Student: The target is a YggU-like protein from Plenodomus: MSFTAKLTPAIRSVRGSWHLHCHVKPGVDSSRNGISAVTEDAVKVCVAAQAKGGEANDAVLHVIRCALKARRDDVTIVRGLQSRVKIVAVSSLELGDIPTNSGVQRVKRSLLSASCTY

The starting nanobody is: QVQLVETGGGSVQAGDSLTLSCAASERTFSNADLGWYRQVPGKEREPVAALYAEDDGTNYADSVEGRFTISRDNAKNTMYLRMSSLKPEDTAVYYCAAEEWDEDDDSKLYWGQGTQVTVSS

Backbone model:
Amino acid sequence: MSFTAKLTPAIRSVRGSWHLHCHVKPGVDSSRNGISAVTEDAVKVCVAAQAKGGEANDAVLHVIRCALKARRDDVTIVRGLQSRVKIVAVSSLELGDIPTNSGVQRVKRSLLSASCTY
Amino acid sequence: QVQLVETGGGSVQAGDSLTLSCAASERTFSNADLGWYRQVPGKEREPVAALYAEDDGTNYADSVEGRFTISRDNAKNTMYLRMSSLKPEDTAVYYCAAEEWDEDDDSKLYWGQGTQVTVSS
């Protein structure tokens, strides 16, 4: 199909938290750990961890936590624990009172500028 | 194997209302993100409305905000787009879409066949 648009934007504000629609590629070489792209509909994340035993989930959380300089308890997977497509919630960012459109752009900028090794 | 079927399209006058329906054949909408798109000939499909499974939150294109409402009825496995205060620029083929989580793979986006809406001035 030539139309590949997704319904869920890559970054959405939900009740005071930021929800990131992450597409995860597990099992990559460790030099490729990190955020590889932020598109209109996905935060693309590569992790060296394998897709079993929750190891990929922990690696994704670490990548996001590092990129946004968030506390460990402020970053959780709220959907897709067993899927390569996950919604990751990030609370308590300094962006809290910024209008939604400006906050989305700042979160996107932080994700794009970050490079974290797991 | 989700099959989506739109109904409710047609021709109306500017200012009128229409409600589009989209029924799914195999799966419940309760865990799916839902949406409506539209396409004007010669242009790419554009998003119109979204309804998110996680929180029932909605998102609308700026051009339809306040005039269109997306909703669902899980008992009938059907989603709706209620369109009011229609304008000639709303003329398009309208497609429903569902995005399901794949527990082992990427999410999948399913499309309906489209239904024509024509709004005369």

Where do they meet?

Tutor: The site spans the target's N-terminal loop around L7, strands carrying R12, H19, R79 and V85, and the loop around S83. Numbering is sequential along each chain. Below, mutated residues are the nanobody's and their partners the target's. All structures and binding effects come from computation, not measurement.

Student: What about E99→L with S107→P in CDR3? E99 forms a salt bridge with target K6, and S107 hydrogen-bonds to it.

Tutor: Predicted affinity increases greatly, and this mutant becomes the baseline. P107 rests against target V85, while L99 grazes L7 and T8. The K6 bonds appear dispensable, and proline may stiffen the loop, though neither mutation is isolated.

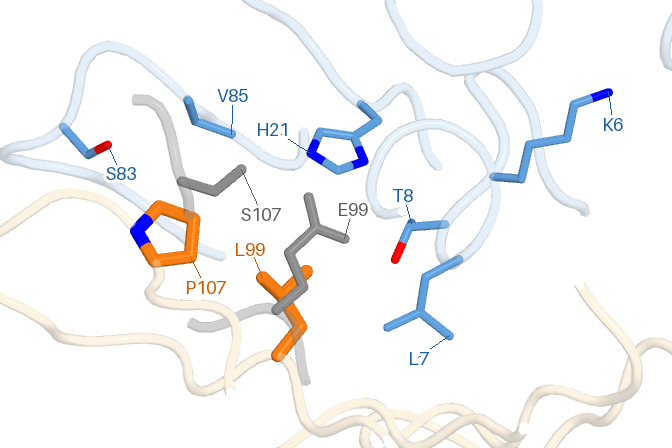
E99→L and S107→P near target K6, L7, T8 and V85, with old side chains gray, new ones orange and target residues blue. Each close-up shows one of several predicted models, with close polar atoms joined by dashes; the discussion ignores those that don't recur across predictions.

Student: And D33→F with L34→S in CDR1? D33 hydrogen-bonds to target T8; L34 just brushes L7.

Tutor: Predicted binding is weaker. F33 lies against target T8 and I87, but the pose shifts and nanobody Y37 loses its hydrogen bond to the L7 backbone. The ring may be too bulky.

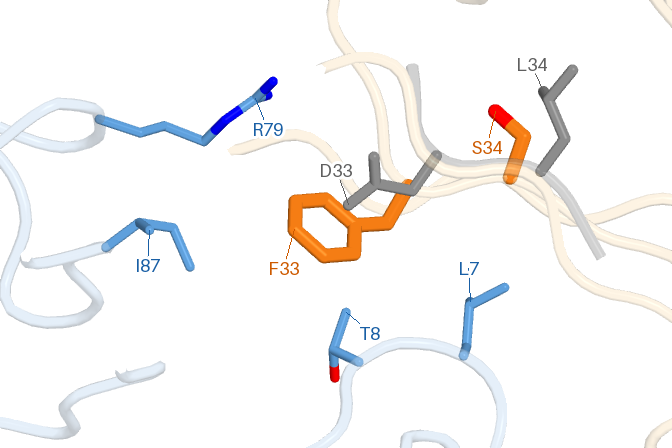
D33→F and L34→S near target L7, T8 and I87.

Student: What of D33→P with D55→N? Besides the T8 bond, this involves D55's salt bridge to target R12 and contacts with V14 and R15.

Tutor: The pair is predicted to be very damaging. P33 touches target L7 but lacks a polar side chain, and N55 only hydrogen-bonds to R12. Losing the charge pairing plausibly contributes.

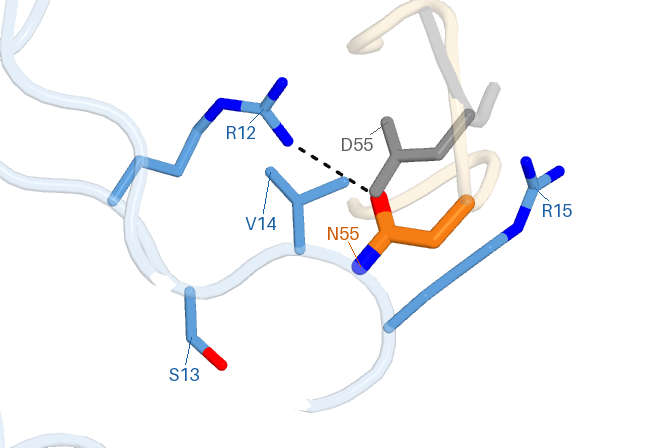
D55→N beside target R12, V14 and R15.

Student: Suppose D33→N and L34→I replace the residues touching target T8 and L7?

Tutor: Predicted affinity increases, and both mutations join the baseline. In a shifted pose, N33 hydrogen-bonds to the target's L7 backbone, and nanobody Y52 to the K6 backbone. Unlike aspartate, asparagine's side chain can donate a hydrogen bond, which may suit this loop.

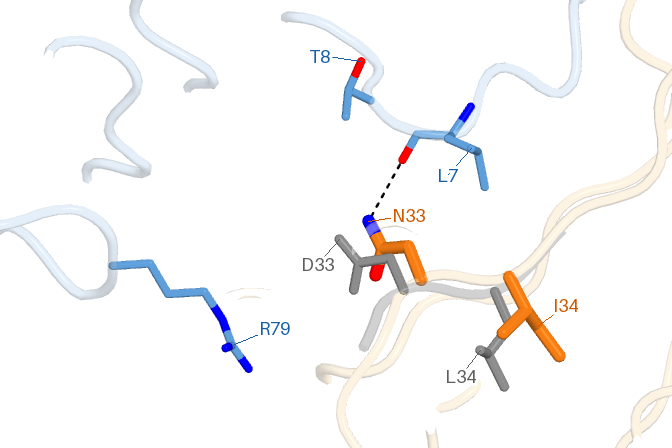
D33→N and L34→I near target L7, T8 and R79.

Student: How about A53→P with E100→L? Neither old residue touches the target consistently.

Tutor: This is predicted to be advantageous and becomes the baseline. P53 only skims target R79, and L100 has no lasting partner. Nanobody N31 and D106 gain hydrogen bonds to R79 and R84, so the effect may come indirectly through loop shape.

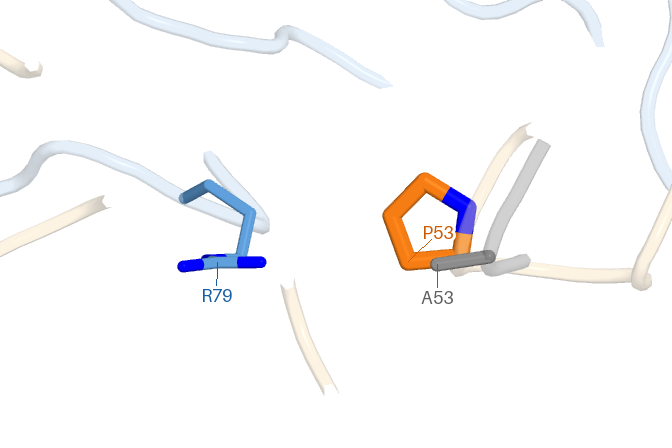
A53→P beside target R79.

Student: In CDR2, A50 touches target L7, while Y52 bonds to the K6 backbone and lies against L7, P9 and R12. What do A50→Q and Y52→L do?

Tutor: Predicted affinity decreases sharply, and no reliable pose emerges. Leucine lacks tyrosine's ring and hydroxyl, and glutamine may crowd L7.

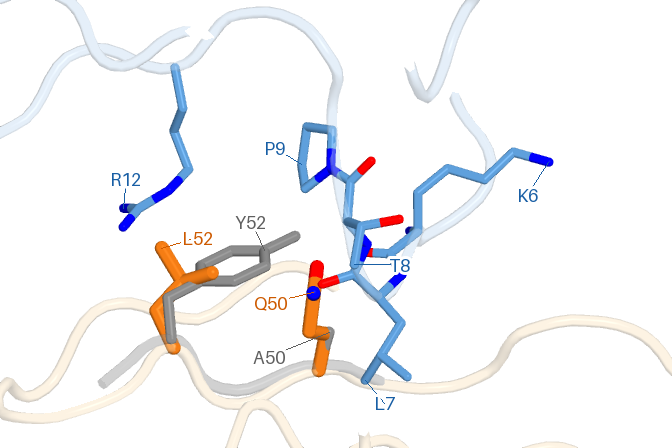
Y52→L and A50→Q overlaid on the baseline pose, near target K6, L7, P9 and R12.

Student: And Y52→W at that same spot, with I34→W at the edge of target L7?

Tutor: Predicted binding is weaker. W52 bonds to the target's K6 and L7 backbone, and W34 stays peripheral. Nanobody D106 loses its bond to the R84 backbone, but the contacts offer no clear explanation.

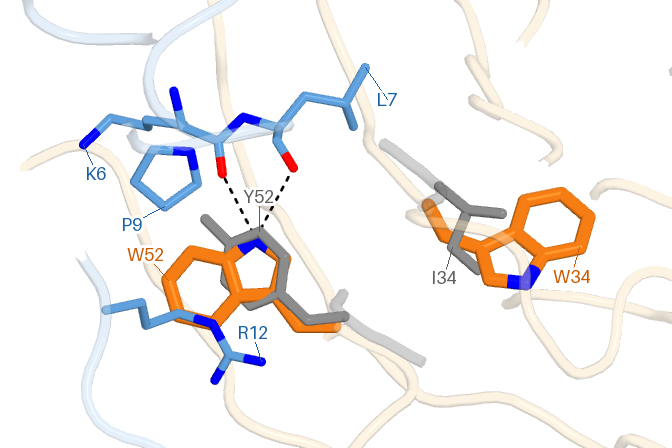
Y52→W and I34→W near target K6, L7, P9 and R12.

Student: What about E54→K with D104→Y? E54 forms a salt bridge with target R12, touches H19 and bonds to R15 through its own backbone. D104 grazes Q82.

Tutor: Predicted affinity decreases greatly. K54 keeps only the backbone bond, and Y104 remains marginal. A positive charge probably fits poorly among the target's arginines.

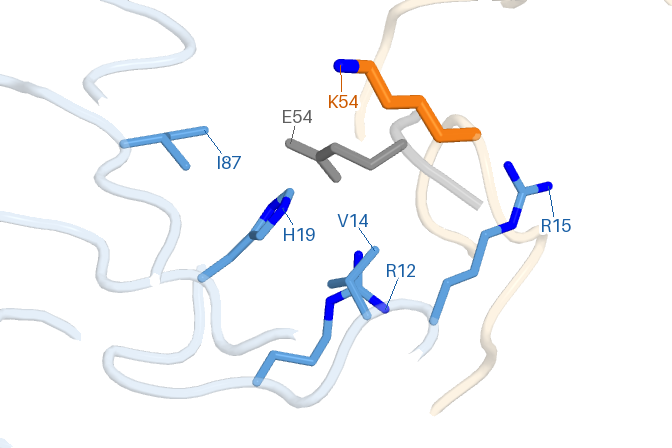
E54→K near target R12, R15 and H19.

Student: What if E54→D changes that R12 partner, and I34→F the slight L7 contact?

Tutor: This mutant is predicted to be damaging. D54 keeps the R15 bond and hydrogen-bonds to target H19, but its salt bridge goes to R79. Glutamate's extra reach may suit R12, although F34 could share the blame.

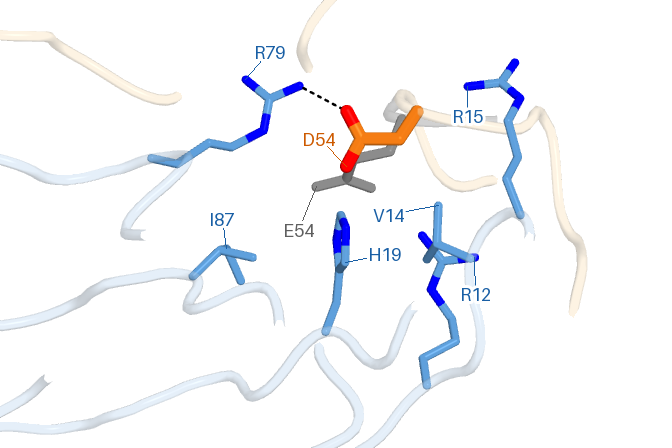
E54→D near target R12, R15, H19 and R79.

Student: And Y52→D with L99→W? Y52 spans the target's N-terminal loop and R12; L99 lightly touches L7, T8 and H21.

Tutor: Predicted binding is much weaker. W99 meets target T8, and D52 forms a salt bridge with R12 while nanobody E54 loses its own. That exchange apparently cannot replace tyrosine's hold on the loop.

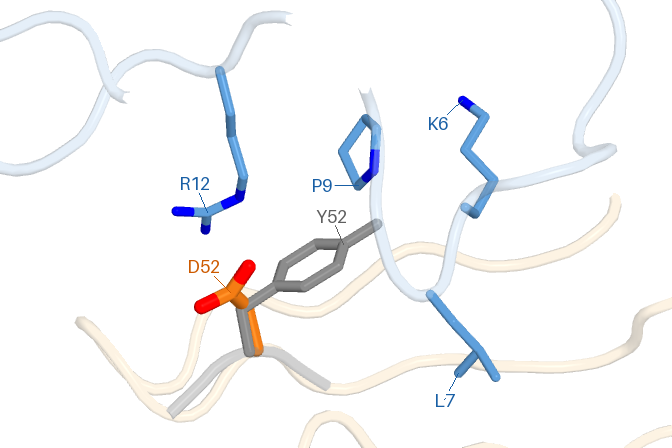
Y52→D near target K6, L7, P9 and R12.

Student: How does Y52→E fare with W101→Y? W101 covers target H21, R79, G80, V85 and I87.

Tutor: There is a large decrease in predicted affinity, and the nanobody's placement becomes uncertain. Two broad aromatic contacts change together, so either could be responsible.

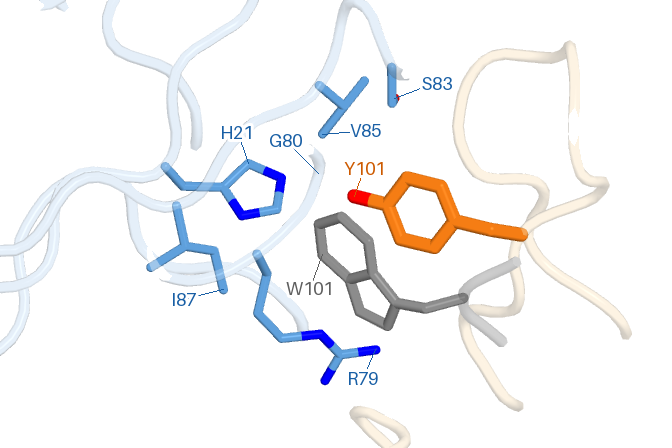
W101→Y overlaid on the baseline pose, near target H21, R79, V85 and I87.

Student: What about Y52→V with D55→E, where both old residues contact target R12?

Tutor: Together they are predicted to be severely damaging, with no dependable pose. Valine probably cannot span tyrosine's patch; the effect of the longer acid is unresolved.

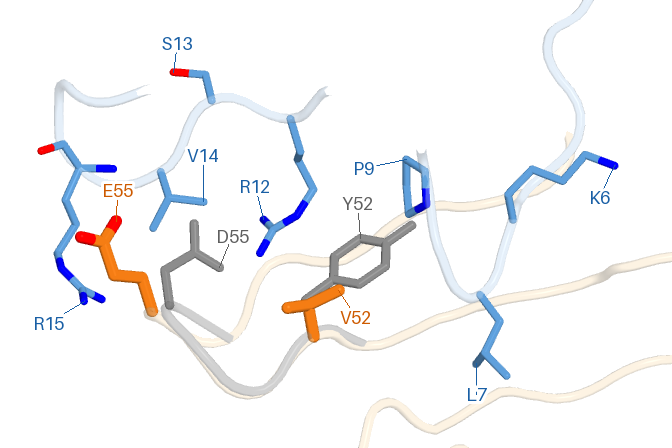
D55→E and Y52→V overlaid on the baseline pose, near target L7, P9, R12 and R15.

Student: And E54→T with G57→P? E54 pairs with target R12, which G57 scarcely reaches.

Tutor: Predicted binding is far weaker. T54 leans on target V14 without a salt bridge, and P57 has no consistent contact. Lost charge may matter, and proline could strain CDR2.

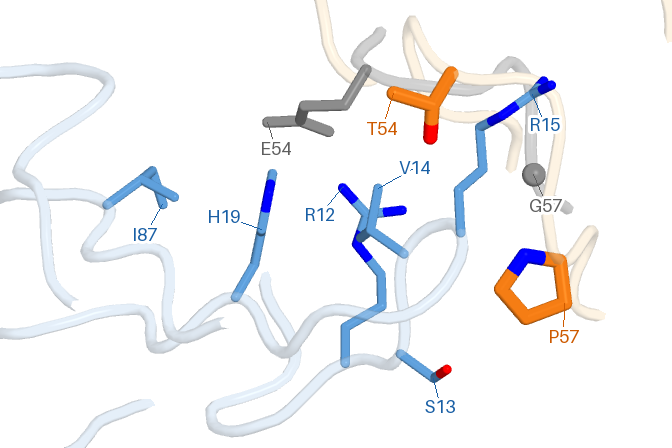
E54→T and G57→P near target R12, V14 and H19.

Student: What of N31→D with D106→E? N31's backbone bonds to target R79. D106 hydrogen-bonds to S83 and the R84 backbone, and forms a salt bridge with R84.

Tutor: They are predicted to be tolerated, with affinity about unchanged, so the baseline stays. D31 gains a salt bridge to target R79, while E106 keeps only the S83 bond. Gains and losses may cancel.

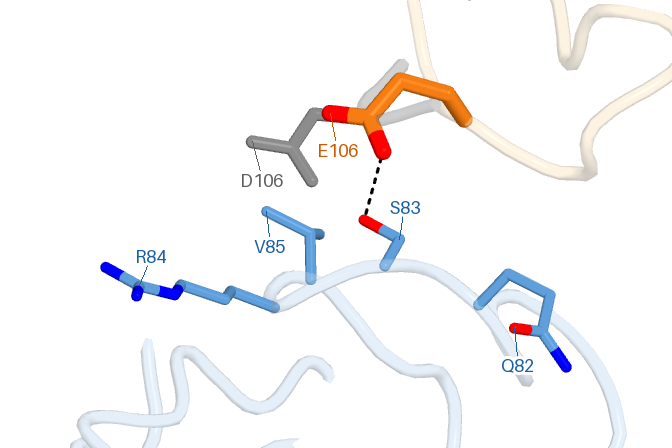
D106→E beside target S83 and R84.

Student: Suppose N33→D and P107→S restore the starting residues? N33 holds target L7, and P107 sits against V85.

Tutor: Predicted affinity decreases steeply. The pose moves, D33 bonds to target T8 and pairs with R79, and S107 hardly reaches V85. The new salt bridge seems not to compensate for the L7 and V85 contacts.

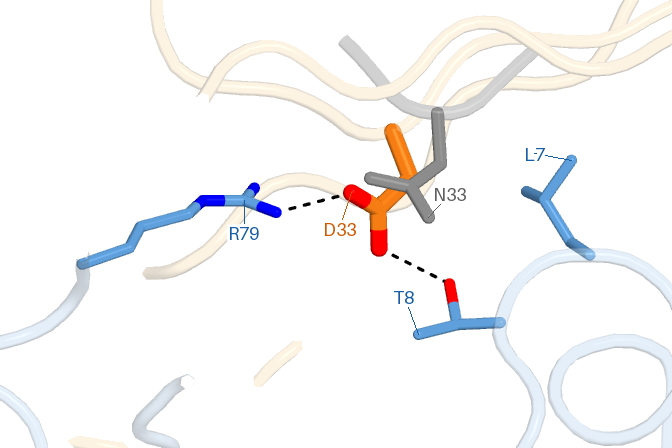
N33→D near target L7, T8 and R79.

Student: How about N31→Q and D55→K, at the contacts with target R79 and R12 respectively?

Tutor: Much weaker binding is predicted. Q31 adds a hydrogen bond to target R79, but K55 loses the salt bridge and sits near R15, where like charges probably repel.

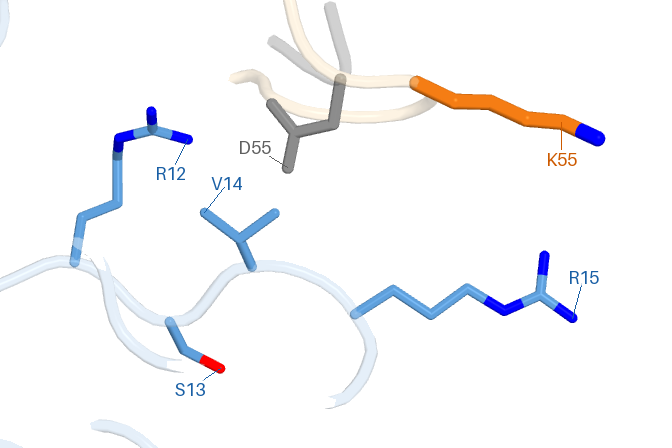
D55→K beside target R12, V14 and R15.

Student: And Y52→V with D106→L, where the old residues engage the target's N-terminal and S83 loops?

Tutor: This is predicted to be highly damaging, and the pose is too uncertain to interpret. Neither new side chain can hydrogen-bond, which may loosen both patches.

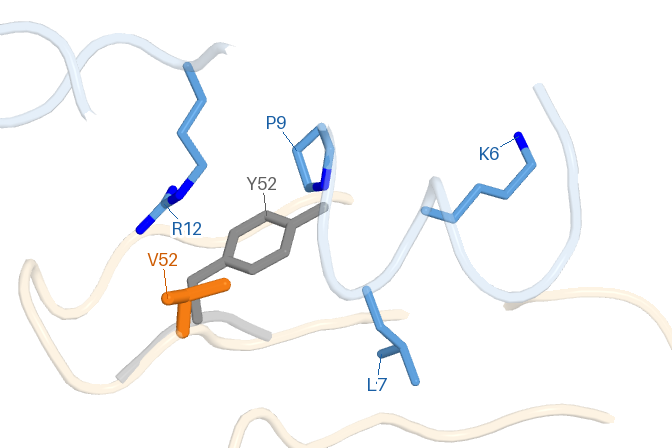
Y52→V near target K6, L7, P9 and R12.

Student: What about E54→Y with W101→S, replacing the partner of target R12 and the ring over V85 and I87?

Tutor: Predicted affinity decreases greatly. Y54 rests on target H19 and V78, while S101 merely brushes S83. Losing both a salt bridge and broad packing is the likely cause.

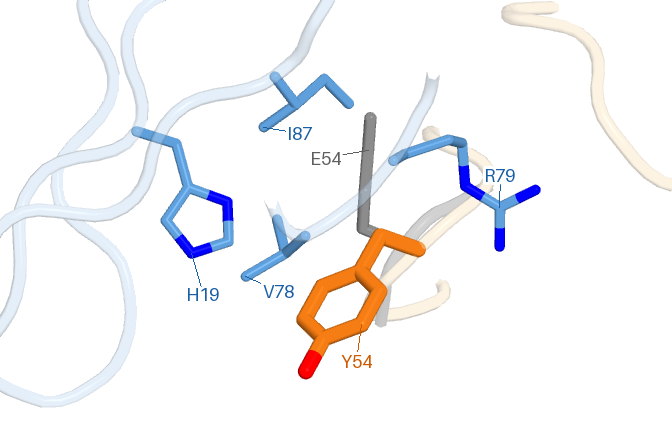
E54→Y near target H19, V78 and R79, with the baseline overlaid on the new pose.

Student: And G35→R with L109→I? Both old residues only graze target L7.

Tutor: Predicted binding is far weaker, with no trustworthy pose. Arginine may not fit in glycine's space beside L7, though no contacts confirm that.

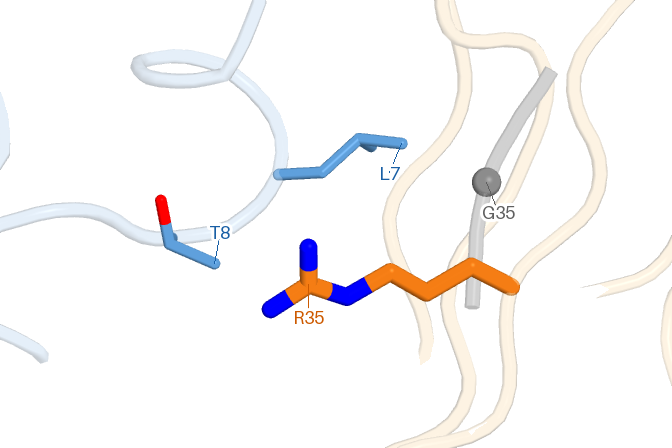
G35→R beside target L7 and T8.

Student: Which design comes out best overall?

Tutor: The baseline carrying D33→N, L34→I, A53→P, E99→L, E100→L and S107→P. Its predicted binding is much stronger than the starting design's, and its interface is modelled with confidence.

Its sequence is: QVQLVETGGGSVQAGDSLTLSCAASERTFSNANIGWYRQVPGKEREPVAALYPEDDGTNYADSVEGRFTISRDNAKNTMYLRMSSLKPEDTAVYYCAALLWDEDDDPKLYWGQGTQVTVSS

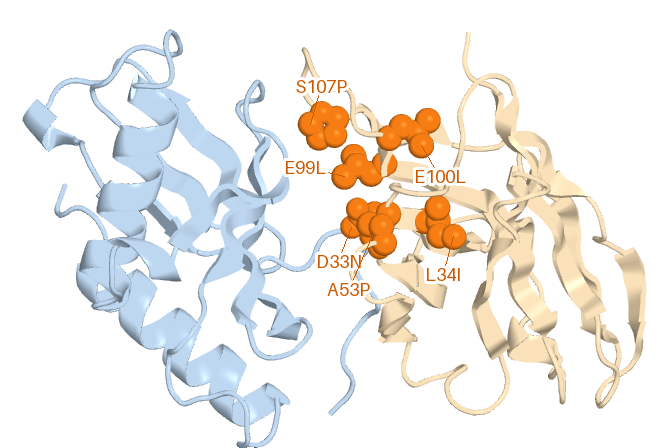
The final complex, with the target pale blue, the nanobody pale orange and the changed side chains as orange spheres.

Student: So what does this target want from a binder?

Tutor: The predictions favor two aromatic anchors: nanobody Y52 against target L7, P9 and R12, and W101 across H21, R79, V85 and I87. They also favor acidic E54 and D55 facing target R12, an amide at 33 bonding to the L7 backbone, and proline at 107 against V85. Nanobody N31 and D106 add polar contacts that seem more adaptable.

Because the mutations come in pairs, each single-position preference is an inference. With that caution, the predictions disfavor shrinking the aromatic anchors, placing neutral or positive residues at 54 and 55, and adding bulk at 34, 35 or 50 beside target L7.